Engineer: The target is the antitoxin SocA-like Panacea domain-containing protein from Corynebacterium diphtheriae.

Target sequence: MISIHDVAARVLELHPSCDKMKLYKLCYFSQGWHLAWTGRPLFNEELQAWKYGAVSPTLRQASELRADDDRRVTQIWSGDSSQLTDYERSVVDTVVSFYGDLGSFHLSDLSHGFAWSTVRGDLPPDASCSDVIPHSLIRREFVENAWGEAPTPNAPERLPSMALDSLEQAADDVAAENAETLRLLAFI

Starting minibinder: SLREFLEELVEDVRAEKKSHPDIDEDALRDVTAYHLVKVFKNAGVKMSAEEIEEMADQIIEKL

Folding the sequences together gives this model.
Amino acid sequence: MISIHDVAARVLELHPSCDKMKLYKLCYFSQGWHLAWTGRPLFNEELQAWKYGAVSPTLRQASELRADDDRRVTQIWSGDSSQLTDYERSVVDTVVSFYGDLGSFHLSDLSHGFAWSTVRGDLPPDASCSDVIPHSLIRREFVENAWGEAPTPNAPERLPSMALDSLEQAADDVAAENAETLRLLAFI
Amino acid sequence: SLREFLEELVEDVRAEKKSHPDIDEDALRDVTAYHLVKVFKNAGVKMSAEEIEEMADQIIEKL
């Protein structure tokens, strides 16, 4: 299992000298979309419901080591982007491509979604909170984001959609195809 | 065709379950629902959340 620090290292390769808040939120979105696309976490480090959004305490601490200034980060020394598989890298790259040009406070507002708010419950907006956001809530939030009207990133290509042409050539029963299609579309 | 897209989705979900047999069933259902939404949106078909959830349940039953 890769670490959130390995993910952060990849983010910084794509978006050098990143605002710390942007780094945290791109890691959150990488986890959220990986959960929605695969059902499995990208990393196992806890994300906590801090007042500014979902944050990993260990990543925050790492981002402050050898920092160039108080708000920016150029490297996560405990991370190694070569640990990502090709698929994991494509997830991070897709997320950074989609969200990377948004401002850090805009990304923070986007990360105050269903999972974060459920964990905080009735806490005042400025209250400190270190409660863990469960993977199941994060997954559900990002699945539901795909149902909405706002644009969202597309999952990276997966095996084996190439078999589609073969199935079309073998399919000979137009009546069964139409009946099954109508049944699925009718949702009864 | 839409049937062919749905059959491919069933095979993709089946392959994911084989690759990760420890995956939680609620997680697999959520992943299935996600891909259904993208298929129908790409086809220009409007679907309610209830319709997507019912179809995801039917796909999971076929695994």

Analyst: None of these binders has been made or tested; all structures and binding effects are predictions.

Engineer: Round 1 is L6->R + D30->P. What do those binder residues touch, and what happens?

Analyst: L6 rests on target L184, and D30 forms salt bridges with target R139 and R140. The pair is predicted to impair binding severely. No reliable bound arrangement emerges. Proline removes the charge and may disrupt helix 2, while arginine probably suits a hydrophobic contact poorly.

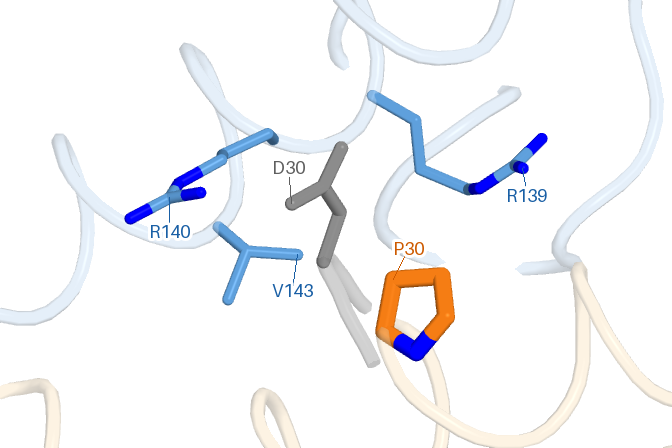
D30->P beside target R139, R140 and V143, with the old side chain gray, the new one orange and target residues blue. The close-ups each come from a single predicted structure, whose polar contacts are dashed; the text follows the consensus of the predictions, so the two can differ.

Engineer: What about round 2, R3->I + H20->R + V31->T?

Analyst: R3 grazes target A171, H20 hydrogen-bonds to target R40, and V31 sits against target W37 and T38. These mutations are predicted to impair binding. The binder shifts: I3 meets target T181, and T31 hydrogen-bonds to the target's A36 backbone but leaves W37. That loss may hurt, as may repulsion between R20 and target R40.

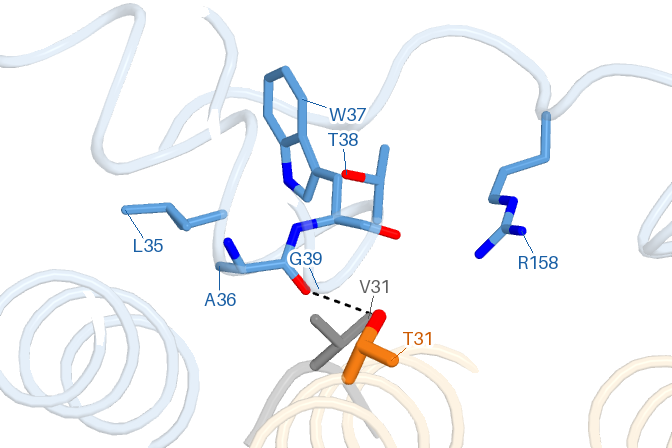
V31->T with target A36, W37 and T38.

Engineer: Round 3 is D26->E alone.

Analyst: D26, on helix 2, only brushes target R139. The longer acid is predicted to improve binding, so it enters the running best. E26 still hardly reaches that arginine. Binder L2 gains contact with target V174, but the local contacts don't explain the benefit.

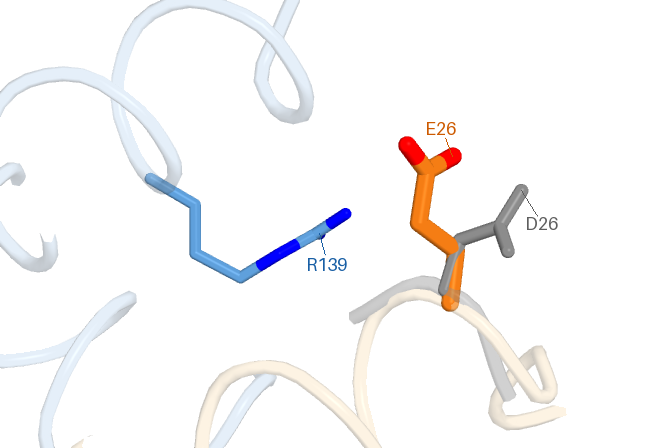
D26->E beside target R139.

Engineer: How does L6->F + L9->Q + D30->W fare in round 4?

Analyst: L6 now lies against target L185 and I188, L9 has no lasting partner, and D30 pairs with target R139 and R140. The prediction is greatly impaired binding. F6 loses its hold, and Q9 skims target M162. W30 spreads over target R139, R140, V143 and E144, but that packing may not repay the lost salt bridges, even with E26 now pairing with target R139.

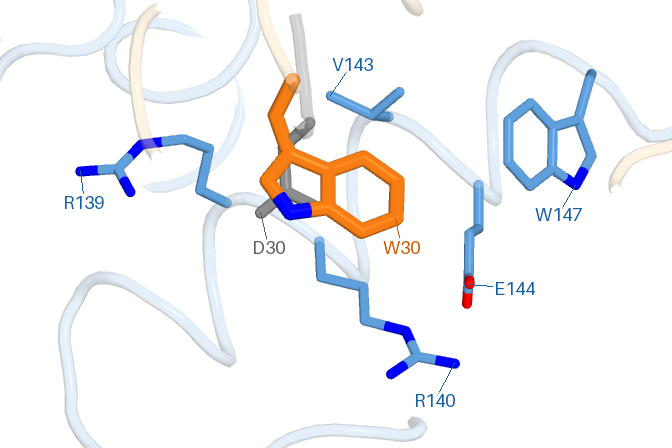
D30->W with target R139, R140, V143 and E144.

Engineer: And H20->E in round 5?

Analyst: This loop histidine leans on target R40. Replacing it is predicted to impair binding sharply. E20 does form a salt bridge with that arginine, but the binder moves, separating L2 from target D173 and L184, and L6 from target L185. The local gain apparently costs too much along helix 1.

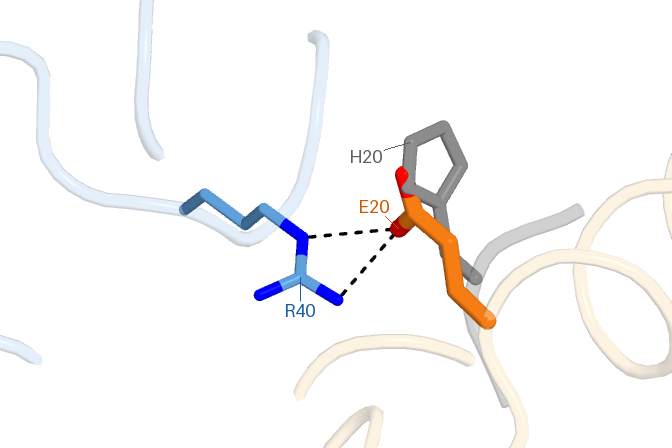
H20->E beside target R40.

Engineer: Round 6 brings V39->L + E53->Y.

Analyst: V39 lightly touches target L167, A171 and V174. E53, on helix 3, forms a salt bridge with target R140 and contacts target W147. Together the mutations are predicted to impair binding. L39 settles against target A170, A171 and V174. Y53 keeps both partners, but a hydrogen bond replaces the salt bridge, a loss that may outweigh the added packing.

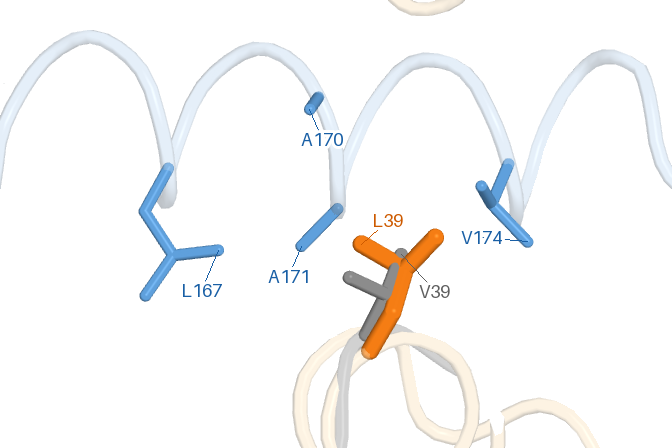
V39->L with target L167, A170, A171 and V174.

Engineer: What does E53->K + M55->F do in round 7?

Analyst: E53 has that same salt bridge, and M55 nestles against target T181, L182 and L185. Binding is predicted to be badly impaired, and the binder cannot be placed with confidence. Lysine probably repels target R140, and a rigid ring may not fit where flexible methionine does.

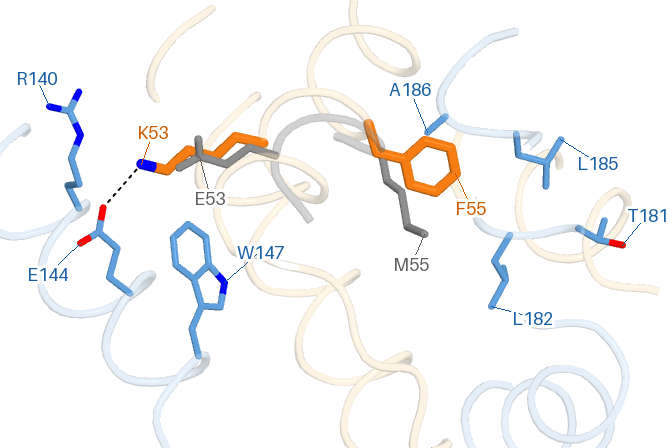
E53->K + M55->F with target R140, W147, T181, L182 and L185.

Engineer: Round 8 is V31->Q + V37->W.

Analyst: Both sit on helix 2, V31 against target W37 and T38, and V37 against target A146 and W147. This combination is predicted to impair binding greatly. With no dependable model of the complex, I can only suspect that these sites resist the added polarity or bulk.

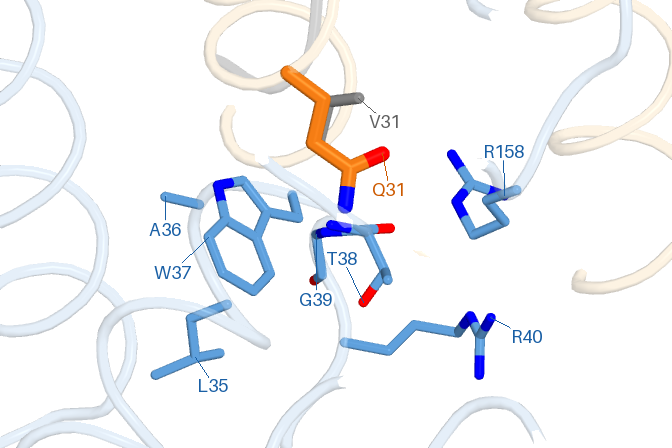
V31->Q laid onto the earlier design's pose, near target W37 and T38.

Engineer: And round 9, E8->D + Y34->M + A49->K?

Analyst: E8 grazes target S161, Y34 hydrogen-bonds to target W37 and contacts target A146, and A49 touches target W147. The set is predicted to impair binding. D8 meets target M162, and M34 makes nonpolar contacts but loses the hydrogen bond. K49 pairs with target E144, yet approaches positive target R140. The missing bond or the repulsion could be responsible.

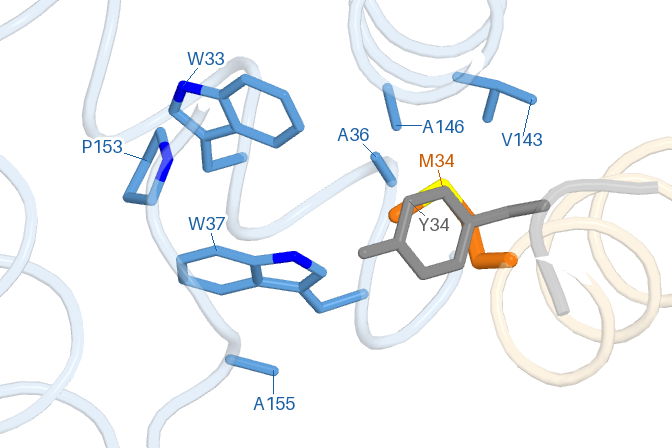
Y34->M with target W33, A36, W37, V143 and A146.

Engineer: Round 10 pairs A15->Q + A49->L.

Analyst: A15 has no stable target contact, while A49 on helix 3 rests on target W147. Predicted binding improves, and both join the running best. Q15 stays unengaged, whereas L49 contacts target E144 and W147. The binder shifts, shedding some helix 1 contacts and gaining a backbone hydrogen bond between M47 and target W147. Fuller packing without added charge plausibly helps, though leucine's effect isn't isolated.

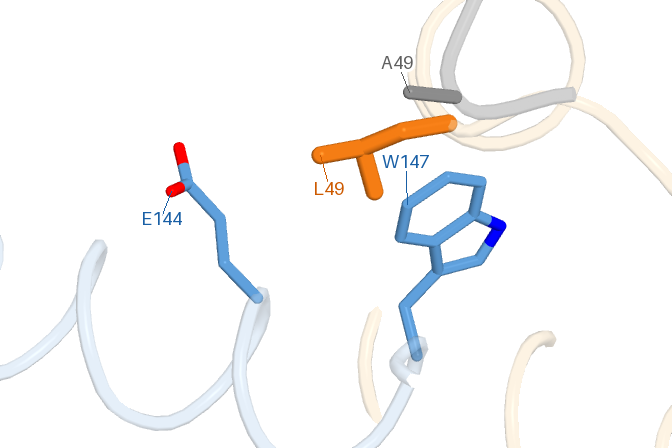
A49->L beside target E144 and W147.

Engineer: What happens with I23->Q + V31->L in round 11?

Analyst: Loop residue I23 brushes target T38 and G39, and V31 still contacts target W37 and T38. The pair is predicted to impair binding heavily. Q23 hydrogen-bonds to the target backbone at T38 and G39, but L31 loses target W37, and binder M47 loses its hydrogen bond. As threonine also loses that tryptophan, valine's particular fit may matter.

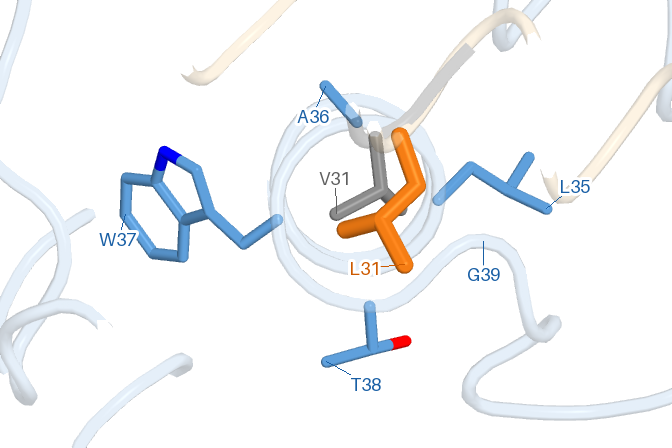
V31->L with target W37, T38 and G39.

Engineer: Round 12 is E11->A + V37->I + K38->Y.

Analyst: E11 has no regular partner, V37 lies against target A146 and W147, and K38 hydrogen-bonds to target N154. These mutations are predicted to improve binding, and all carry forward. A11 remains free, I37 keeps valine's partners, and Y38 merely skims target N154, while binder I23 settles on target G39. Isoleucine may fill its site better, but the contacts give no clear explanation.

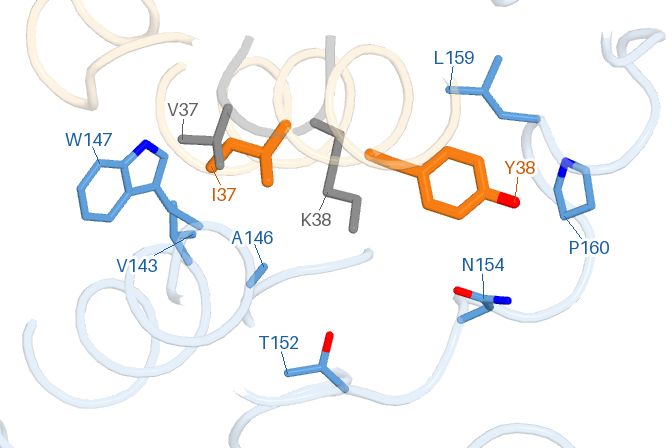
V37->I + K38->Y with target A146, W147 and N154.

Engineer: How about round 13, Y38->M + F40->Y + K62->N?

Analyst: Y38 has its glancing contact with target N154, F40 rests on target V174, and K62 has no steady partner. Improved binding is predicted, making this the running best. M38 reaches target L167, and Y40 keeps target V174 while hydrogen-bonding to target T181. N62 remains unengaged. Either new contact could contribute.

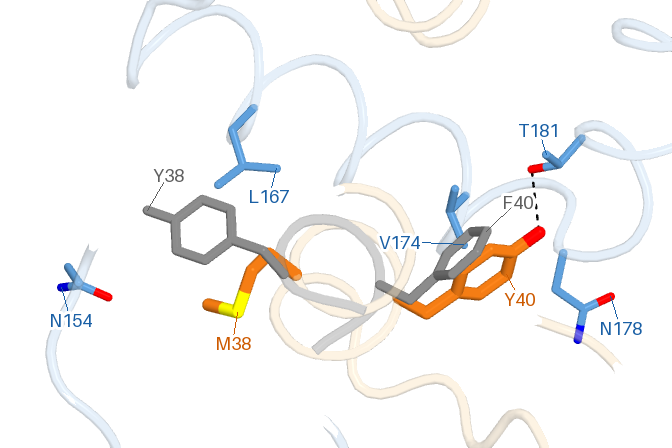
Y38->M + F40->Y, with the old binder laid onto the new pose, near target N154, L167, V174 and T181.

Engineer: Round 14 is E53->Q + M55->W + Q58->F.

Analyst: On helix 3, E53 pairs with target R140, M55 contacts target T181 and L182, and Q58 grazes target L182 and L185. The trio is predicted to impair binding. W55 meets target A179, L182 and R183, and F58 meets target R183 and A186, but Q53 disengages. Again, new packing may not compensate for a lost salt bridge.

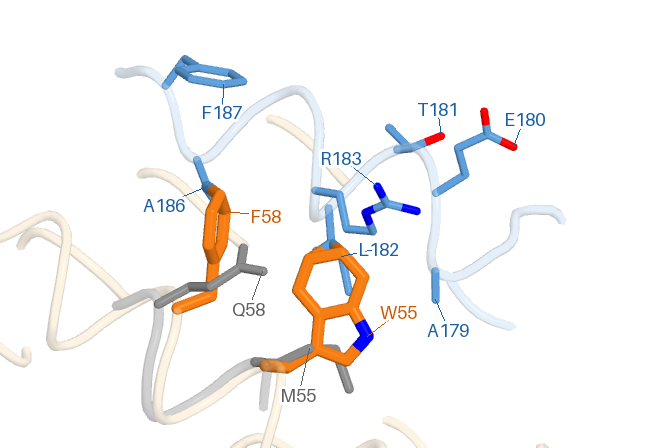
M55->W + Q58->F with target A179, L182, R183 and A186.

Engineer: And I23->V + V39->K + Y40->H in round 15?

Analyst: I23 touches target G39, V39 sits on target L167 and A170, and Y40 engages target V174 and T181. Predicted binding is strongly impaired. The binder moves, putting V23 against target R40 and K39 against target E168, while H40 has no lasting contact. Binder F5 and A43 also lose packing, suggesting that polar replacements unsettle this hydrophobic patch.

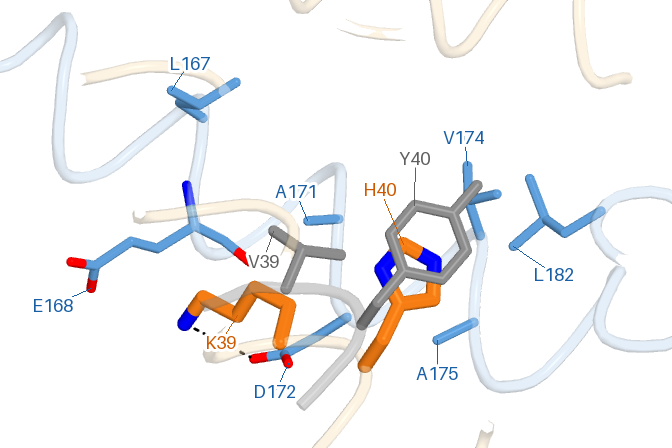
V39->K + Y40->H with target L167, E168 and V174.

Engineer: Which design is best overall?

Analyst: The one from round 13, carrying E11->A + A15->Q + D26->E + V37->I + K38->M + F40->Y + A49->L + K62->N. Together these are predicted to improve binding greatly over the start, with a confidently modelled interface.

Its sequence: SLREFLEELVADVRQEKKSHPDIDEEALRDVTAYHLIMVYKNAGVKMSLEEIEEMADQIIENL

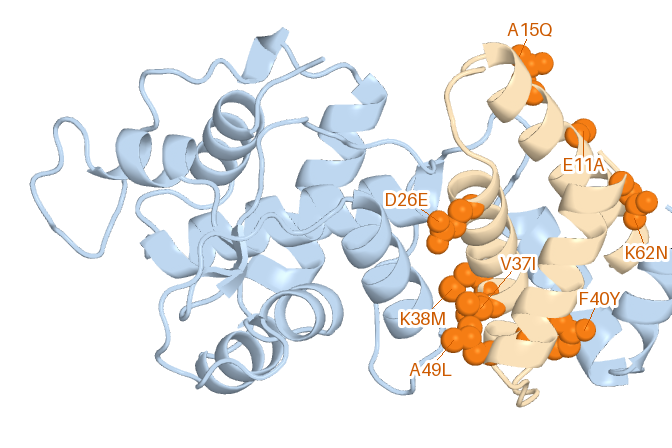
The whole final complex, with the target pale blue, the binder pale orange and side chains that differ from the start as orange spheres.

Engineer: So what does this target want from a binder?

Analyst: The predictions favor acids at binder positions 30 and 53, facing the target's R139 and R140 patch. They favor V31 and hydrogen-bonding Y34 against target W37, and medium-sized hydrophobic residues, I37 and L49, against target W147. Along the target's stretch from L167 to L185, they favor nonpolar binder residues L2, F5, L6, M38, V39 and M55, with Y40 adding a hydrogen bond to target T181.

Most mutations come in groups, so individual preferences remain inferences. Still, the predictions argue against proline in helix 2, positive charges beside target arginines, and polar or oversized side chains at snug hydrophobic sites. They also favor histidine over glutamate at binder position 20, beside target R40, where a new salt bridge comes at the expense of contacts elsewhere.